Q: How does a binder grip a site where a small greasy patch and an exposed stretch of backbone lie among arginines? The target is a 4'-phosphopantetheinyl transferase family protein from Actinomyces.

Target sequence: MSAAVLGARAPTDGVLVSVASPERAVRACASVGLDRACLTPEERGRMLRLVRQEDRSTYLAAHLLARFVTGLRTGLRPTDLCYKQCCPECRGRDHGAPWIESFSGRRFEVSVSHTAGLVAAVAGHAWIDVEAVASCAGPMAGALTNADEDEALRRPDPALARARCWTIKESLVKQGVLGLDDACRWSAGPLDGDLVRISCGAHTRCCAFLRTPPGYAGAISLSSPTPTDIEELNL

Starting minibinder: MTEEERREIFRKILELLERMGLDEENGVSIEYRDGELIFNLPSDLEIPPEFEKLYEEFFELFMELEASLERELERRREEGGGRRR

Folding the sequences together gives this model.
Amino acid sequence: MSAAVLGARAPTDGVLVSVASPERAVRACASVGLDRACLTPEERGRMLRLVRQEDRSTYLAAHLLARFVTGLRTGLRPTDLCYKQCCPECRGRDHGAPWIESFSGRRFEVSVSHTAGLVAAVAGHAWIDVEAVASCAGPMAGALTNADEDEALRRPDPALARARCWTIKESLVKQGVLGLDDACRWSAGPLDGDLVRISCGAHTRCCAFLRTPPGYAGAISLSSPTPTDIEELNL
Amino acid sequence: MTEEERREIFRKILELLERMGLDEENGVSIEYRDGELIFNLPSDLEIPPEFEKLYEEFFELFMELEASLERELERRREEGGGRRR
């Protein structure tokens, strides 16, 4: 994928998602001029506090990918975008809910997620989670799903189905509509292609499963019960 | 980049840390072993403004060394092709 092709894309009001290995993400970002020089001082400080090289590489890839998808969605040059975040509790600027900010001060919503070997970002009004399927096999995974939900999503791979339910619920936790103590009270409805409606009482959200490599699961949640245009980039 | 060049960059990284007064007494440590950088920096450590330029230089050399290590790992995987993982 060349920078010229990426630069010719029209902006969109929909949701734009990318899921990739850290290496593929960095390579795609480099094609539009994104590299470590784009990181803010807060990002650099946070990255250097990660002890392991793999964790630093994943952090970099995810933060560049956030700029990449936001630039493609908005038509703004990715190198003119900054990743910002602020913790509502302590007001720290190296953790908390993120956004992308242009040089002119415009704010754009972004959500990022990563796990060993995979990074993901979504631009638009959506929240994302990706997980390794093996990581979702423990007792904590069972605390997030319920029997009806497992049955609705089971076919043909129960481990994948549990991981998928986990990613939906984690994306809702990021959105702020779900607490971990209440996760099992929300139930995913029948699958309609890759779209799932999940509900608890009168509250409903639309979610979508993402195309992921074998051994991973991924999902986004939207702010409403109705779908919007969702584009998954192929990097 | 050769292994000798990577070790020279690592020596420069150590020199910059020393010039900034960053050592194990501050909770700062760095190791270059088995083709990997292991780096510890306390969350509450702040870099004084007078060291900002040194810190930027350190960051650039650190990232340059790390990128070289990642490329070398990729090169070895491609050459070794059939090796078990």
């Amino acid at each position: 994928m060349s920078a010229a092709v990426l630069g010719a894309r029209a902006p969109t009001d929909g949701v734009l998602v990318s899921v990739a290995s850290p290496e593929r993400a960095v390579r795609a970002c480099a094609s539009v001029g994104l590299d470590r020089a784009c990181l803010t001082p807060e990002e650099r400080g946070r990255m250097l506090r990660l002890v392991r090289q793999e964790d630093r590489s994943t952090y970099l890839a995810a933060h560049l990918l956030a700029r990449f998808v936001t630039g493609l969605r908005t038509g703004l040059r990715p190198t003119d975008l900054c990743y910002k975040q602020c913790c509502p509790e302590c007001r720290g600027r190296d953790h908390g809910a993120p956004w992308i900010e242009s040089f002119s001060g415009r704010r754009f919503e972004v959500s990022v997620s990563h796990t060993a070997g995979l990074v993901a970002a979504v631009a638009g009004h959506a929240w994302i989670d990706v997980e390794a399927v093996a990581s979702c096999a423990g007792p904590m995974a069972g605390a997030l799903t319920n029997a009806d939900e497992d049955e609705a999503l089971r076919r043909p791979d129960p481990a994948l189905a549990r991981a998928r339910c986990w990613t939906i619920k984690e994306s809702l936790v990021k959105q702020g509509v779900l607490g971990l103590d209440d996760a099992c009270r929300w139930s995913a409805g029948p699958l309609d292609g890759d779209l799932v409606r999940i509900s608890c009482g009168a509250h409903t959200r639309c979610c979508a499963f993402l195309r992921t490599p074998p051994g991973y699961a991924g999902a986004i949640s939207l702010s409403s019960p109705t779908p919007t245009d969702i584009e998954e980039l192929n990097l | 980049m050769t292994e000798e060049e990577r070790r020279e960059i690592f020596r420069k990284i150590l020199e910059l840390l020393e010039r900034m007064g960053l050592d194990e007494e501050n909770g700062v440590s760095i190791e270059y072993r088995d083709g990997e950088l292991i780096f510890n920096l306390p969350s509450d450590l702040e870099i004084p403004p007078e060291f900002e330029k040194l810190y930027e230089e350190f960051f650039e050399l650190f990232m340059e060394l790390e990128a070289s290590l990642e490329r070398e790992l990729e090169r070895r995987r491609e050459e070794g092709g059939g090796r078990r993982r």

A: The binder's second strand pairs with the backbone of target Val51, while its second helix covers target Met47 and Leu48 and offers glutamates to the arginines. All structures and binding changes here are computed, not measured.

Q: What comes of glutamate in place of Met63, in that helix?

A: Predicted binding is reduced. Methionine rests against target Arg36 and Met47, whereas the variant has no reliable pose. A charge probably suits this partly nonpolar spot poorly.

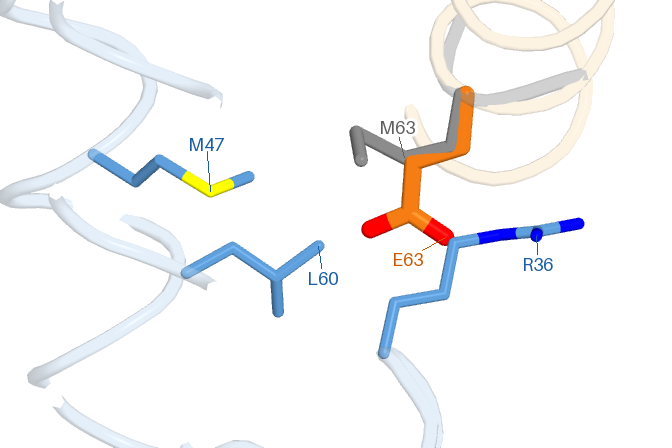
Glutamate (orange) in place of Met63 (gray), overlaid on the parent's pose, with target Arg36, Met47 and Leu60 in blue. Only one of the repeated predictions is pictured each time, with dashes for its possible hydrogen bonds; only those that persist from model to model count as bonds in the text.

Q: And tyrosine in place of Glu36, on the binder's second strand?

A: This is predicted to be deleterious. Glutamate forms a salt bridge with target Arg52 and a hydrogen bond to the Gln53 backbone. Tyrosine lacks the charge, which may be why docking becomes uncertain.

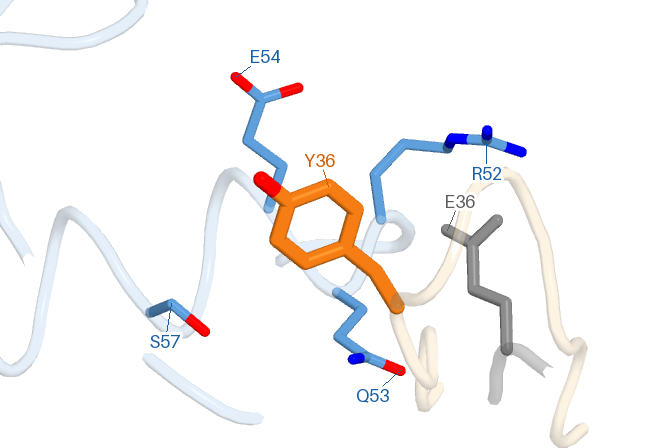
Tyrosine in place of Glu36, overlaid near target Arg52 and Gln53.

Q: Glycine in place of Glu36?

A: Predicted binding is reduced, and no clear pose emerges. With both a large and a tiny replacement losing, the missing carboxylate is a likelier cause than size.

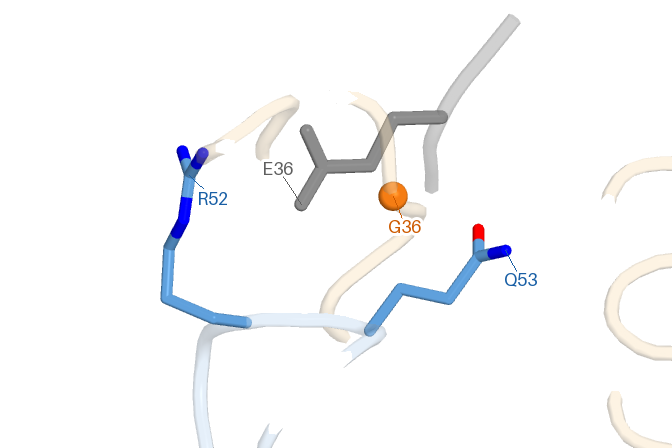
Glycine in place of Glu36, overlaid near target Arg52 and Gln53.

Q: How does leucine fare in place of Phe59, in the binder's second helix?

A: It is predicted to be deleterious. The ring lies across target Arg44, Met47 and Leu48. Leucine may be too small to span them, and the variant cannot be placed with confidence.

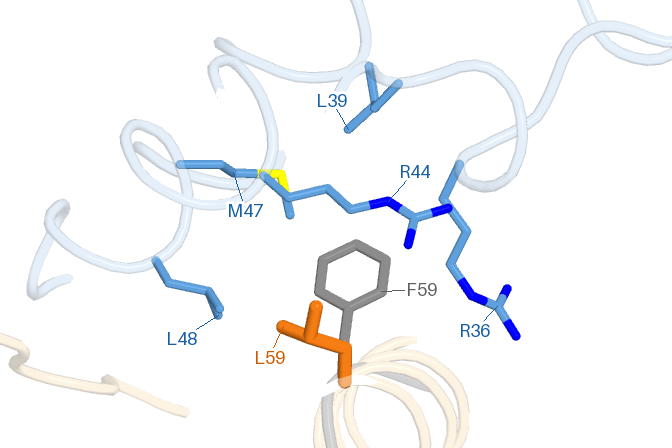
Leucine in place of Phe59, overlaid near target Arg44, Met47 and Leu48.

Q: Farther along that helix, tyrosine in place of Glu70?

A: The step reduces predicted binding. Glutamate hydrogen-bonds to target Ser57, an interaction that a bulky ring probably cannot reproduce. The variant's own contacts are uncertain.

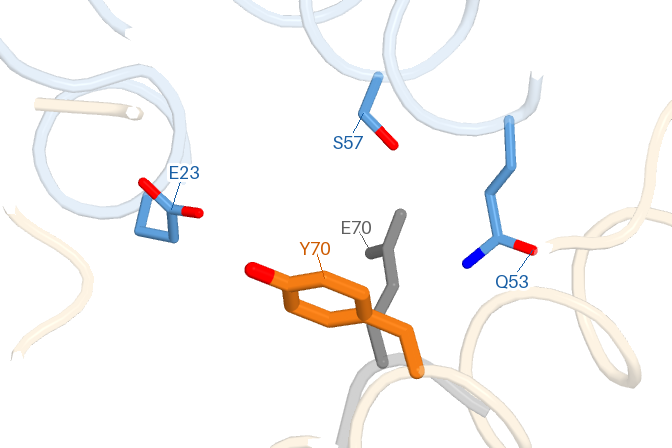
Tyrosine in place of Glu70, overlaid near target Gln53 and Ser57.

Q: What about isoleucine in place of Phe59?

A: Predicted binding is reduced, with no dependable pose. As with leucine, being hydrophobic seems insufficient, and the patch around target Met47 may need a broad, flat ring.

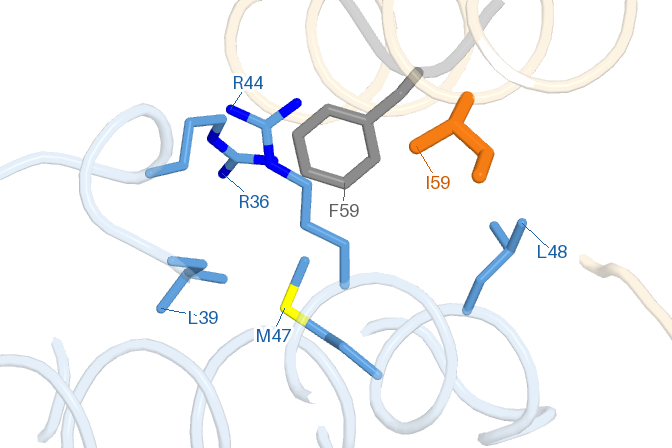
Isoleucine in place of Phe59, with target Arg44, Met47 and Leu48.

Q: Tryptophan in place of Phe62, one helical turn on?

A: The replacement is predicted to be deleterious. Phenylalanine fits against target Leu48 and Arg56. The larger indole yields no convincing complex, perhaps through crowding.

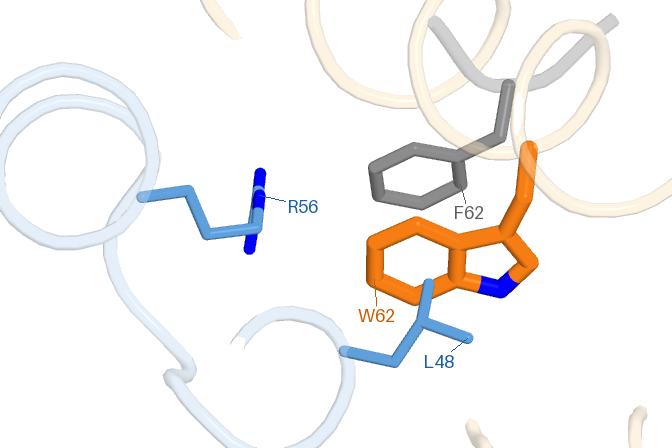
Tryptophan in place of Phe62, with target Leu48 and Arg56.

Q: On the binder's second strand, glutamine in place of Asn40?

A: Predicted binding is essentially unchanged, so the parent stays. Asparagine touches target Val51, while glutamine finds no lasting partner. Binder Glu36 also loses its contacts as Glu70 gains a hydrogen bond to target Gln53, possibly offsetting the losses.

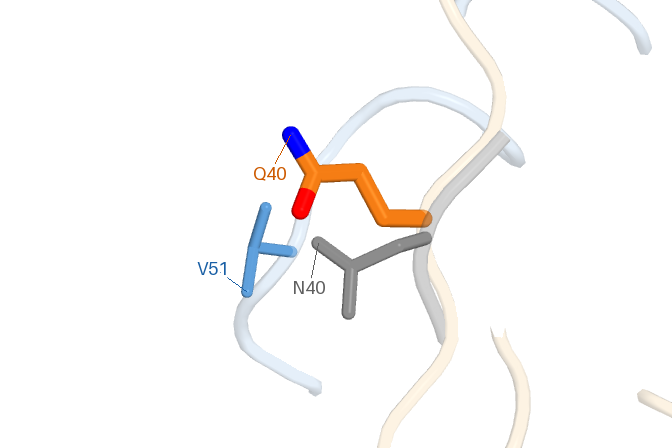
Glutamine in place of Asn40, with target Val51.

Q: Glutamine in place of Met63?

A: Predicted binding is reduced, and the pose is doubtful. Glutamine is uncharged, so together with glutamate it suggests that polarity itself is unwelcome against target Met47 and the Arg36 side chain.

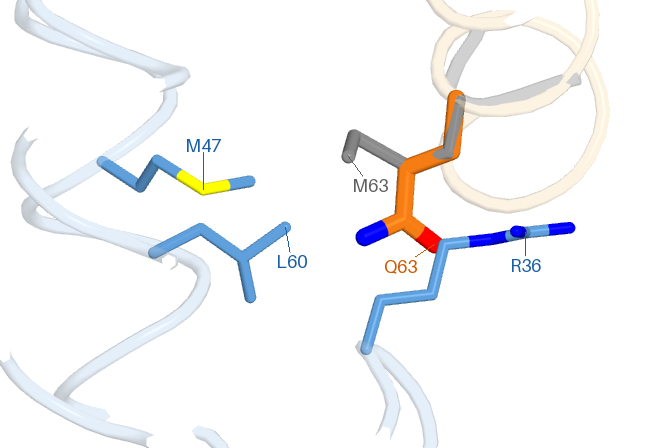
Glutamine in place of Met63, overlaid near target Arg36 and Met47.

Q: What does isoleucine do in place of Phe39, on the second strand?

A: It is predicted to be beneficial, and this variant becomes the parent. The backbone hydrogen bond to target Val51 survives. Binder positions 39 and 55 give up contact with target Leu48, but binder Leu41 takes it up, and binder Arg77 gains a salt bridge to target Glu23. Isoleucine's beta-branched side chain favors strands and may steady the pairing.

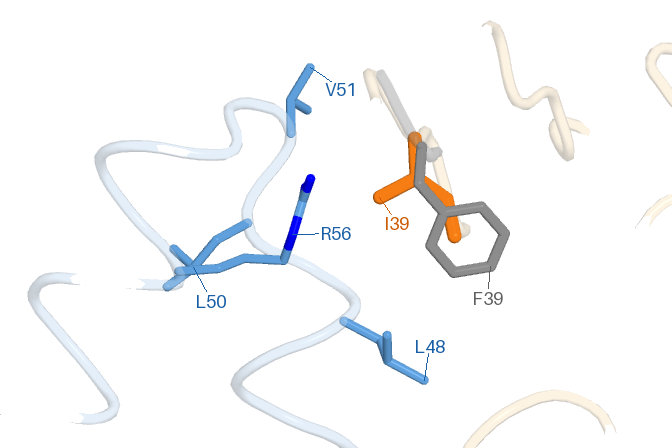
Isoleucine in place of Phe39, with target Leu48, Val51 and Arg56.

Q: And leucine in place of that Ile39?

A: Predicted binding is reduced. Leucine keeps the bond to target Val51 and even adds contact with Leu48, so contacts do not explain the result. Losing the beta branch might.

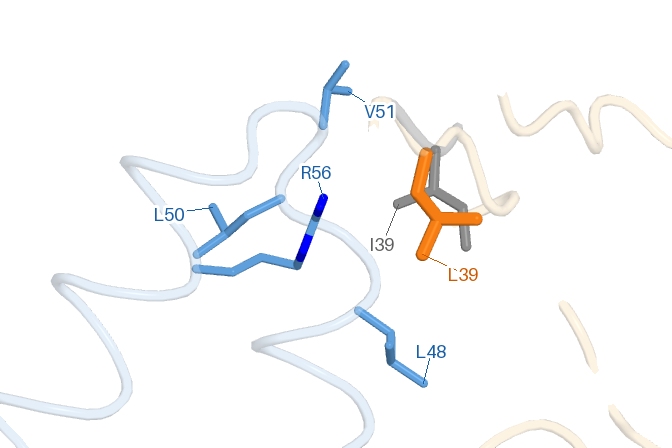
Leucine in place of Ile39, with target Leu48 and Val51.

Q: Isoleucine in place of Leu41, in the loop after the strand?

A: This step is predicted to be neutral and is not carried forward. Either isomer sits against target Leu48, and a new contact between binder Ala67 and target Arg36 brings no evident gain.

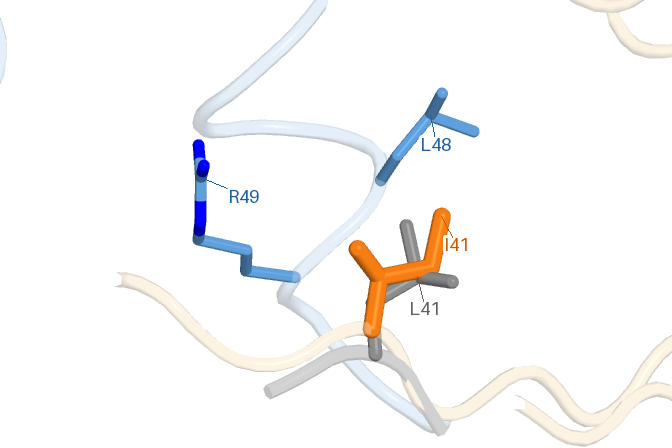
Isoleucine in place of Leu41, with target Leu48 and Arg49.

Q: Tyrosine in place of Ile39?

A: Predicted binding is greatly reduced. The parent's pairing with target Val51 gives way to an unsettled complex. Since phenylalanine can dock here, the added hydroxyl may be hard to accommodate.

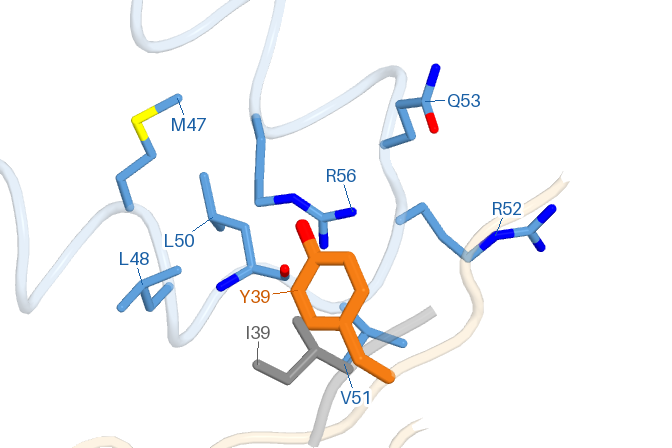
Tyrosine in place of Ile39, overlaid near target Leu48, Val51 and Arg56.

Q: On the same strand, glutamate in place of Leu37?

A: It is predicted to be deleterious, leaving no trustworthy pose. Leu37 bonds to target Gln53 and Arg56 through its backbone, which glutamate shares, so the effect may be indirect, through the strand's stability.

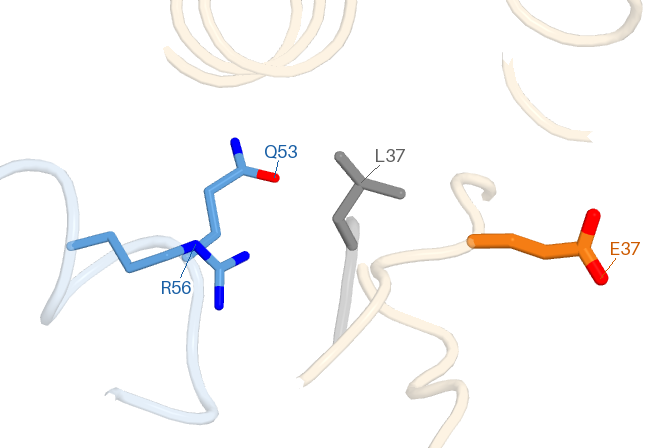
Glutamate in place of Leu37, overlaid near target Gln53 and Arg56.

Q: What happens with arginine in place of Glu70?

A: Predicted binding is sharply reduced, and the binder's placement becomes unclear. Like tyrosine, arginine removes the carboxylate that bonds to target Ser57. It also brings positive charge toward an arginine-rich site, which may add to the cost.

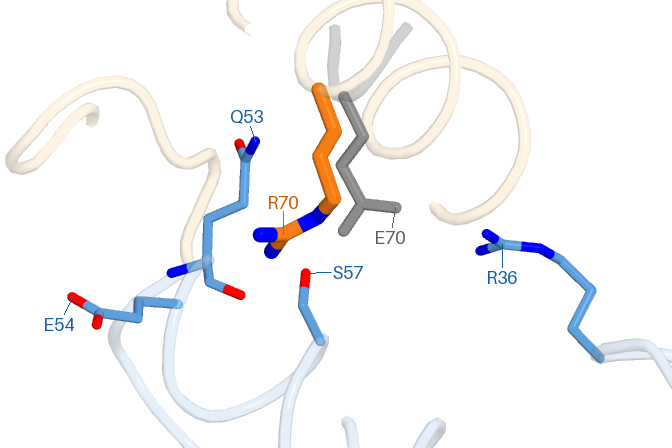
Arginine in place of Glu70, overlaid near target Arg36, Gln53 and Ser57.

Q: Leucine in place of Phe62?

A: Predicted binding is improved, and leucine joins Ile39 in the parent. It keeps contact with target Leu48 but leaves Arg56, which binder Ile39 now reaches. Binder Phe59 and Met63 gain target Gly45 and Leu48 respectively, though binder Glu36, Leu37 and Leu41 shed some contacts. Given the tryptophan result, less bulk may let the helix seat better.

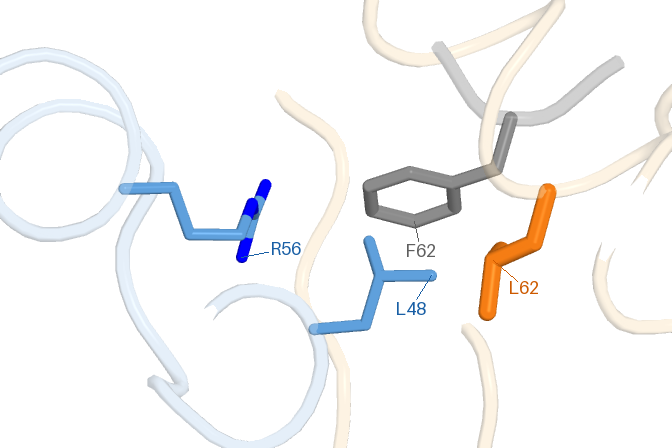
Leucine in place of Phe62, with target Leu48 and Arg56.

Q: Glutamate in place of Ile39?

A: This is predicted to be strongly deleterious. In this parent, isoleucine nestles against target Leu48 and Arg56 while pairing with Val51. Glutamate gives no credible pose, probably because burying a charge costs more than the nearby arginine repays.

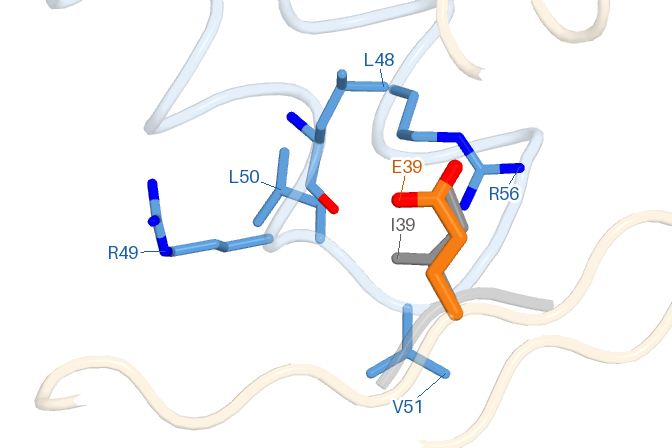
Glutamate in place of Ile39, overlaid near target Leu48, Val51 and Arg56.

Q: Aspartate in place of Glu66, in the second helix?

A: Predicted binding is greatly improved, making this the parent. The shorter acid keeps the salt bridge to target Arg56 and adds packing and a backbone hydrogen bond with Gln53. The pose shifts: binder Leu37 pairs with the target Gln53 backbone, and binder Ile38 and Leu41 meet target Val51 and Leu48 respectively. Leu37's bond to target Arg56 goes, as do the recent gains of Phe59 and Met63. The shorter reach may draw the strand into better alignment.

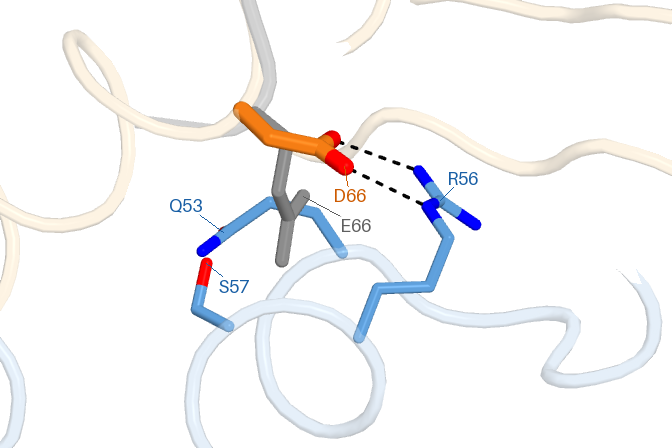
Aspartate in place of Glu66, the old binder overlaid on the new pose, with target Gln53, Arg56 and Ser57.

Q: Which design is best overall?

A: The one combining Ile39, Leu62 and Asp66. Its modelled interface is confident, and its predicted binding is greatly improved over the start.

Final sequence: MTEEERREIFRKILELLERMGLDEENGVSIEYRDGELIINLPSDLEIPPEFEKLYEEFFELLMELDASLERELERRREEGGGRRR

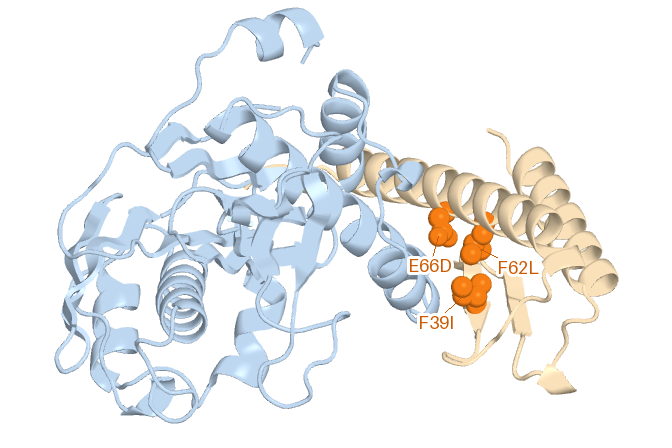
The final complex, target pale blue and binder pale orange, with side chains that differ from the start as orange spheres.

Q: So what does this target want from a binder?

A: The predictions favor a strand whose positions 37 and 39 pair with the backbone of target Gln53 and Val51, with nonpolar, beta-branched isoleucine at 39. Over target Met47 and Leu48, they favor hydrophobic side chains of particular sizes: phenylalanine at 59, methionine at 63, compact leucine at 62, and leucine or isoleucine at 41.

Around that patch they favor acids. Binder Glu36, Glu56, Glu60 and the short Asp66 meet target Arg52, Arg44, Arg36 and Arg56 respectively, though no step tests 56 or 60, and binder Glu70 hydrogen-bonds to target Gln53. The predictions argue against polar residues at 39 or 63, glutamate at 37, extra bulk at 62, and giving up the ring at 59 or the acids at 36 and 70.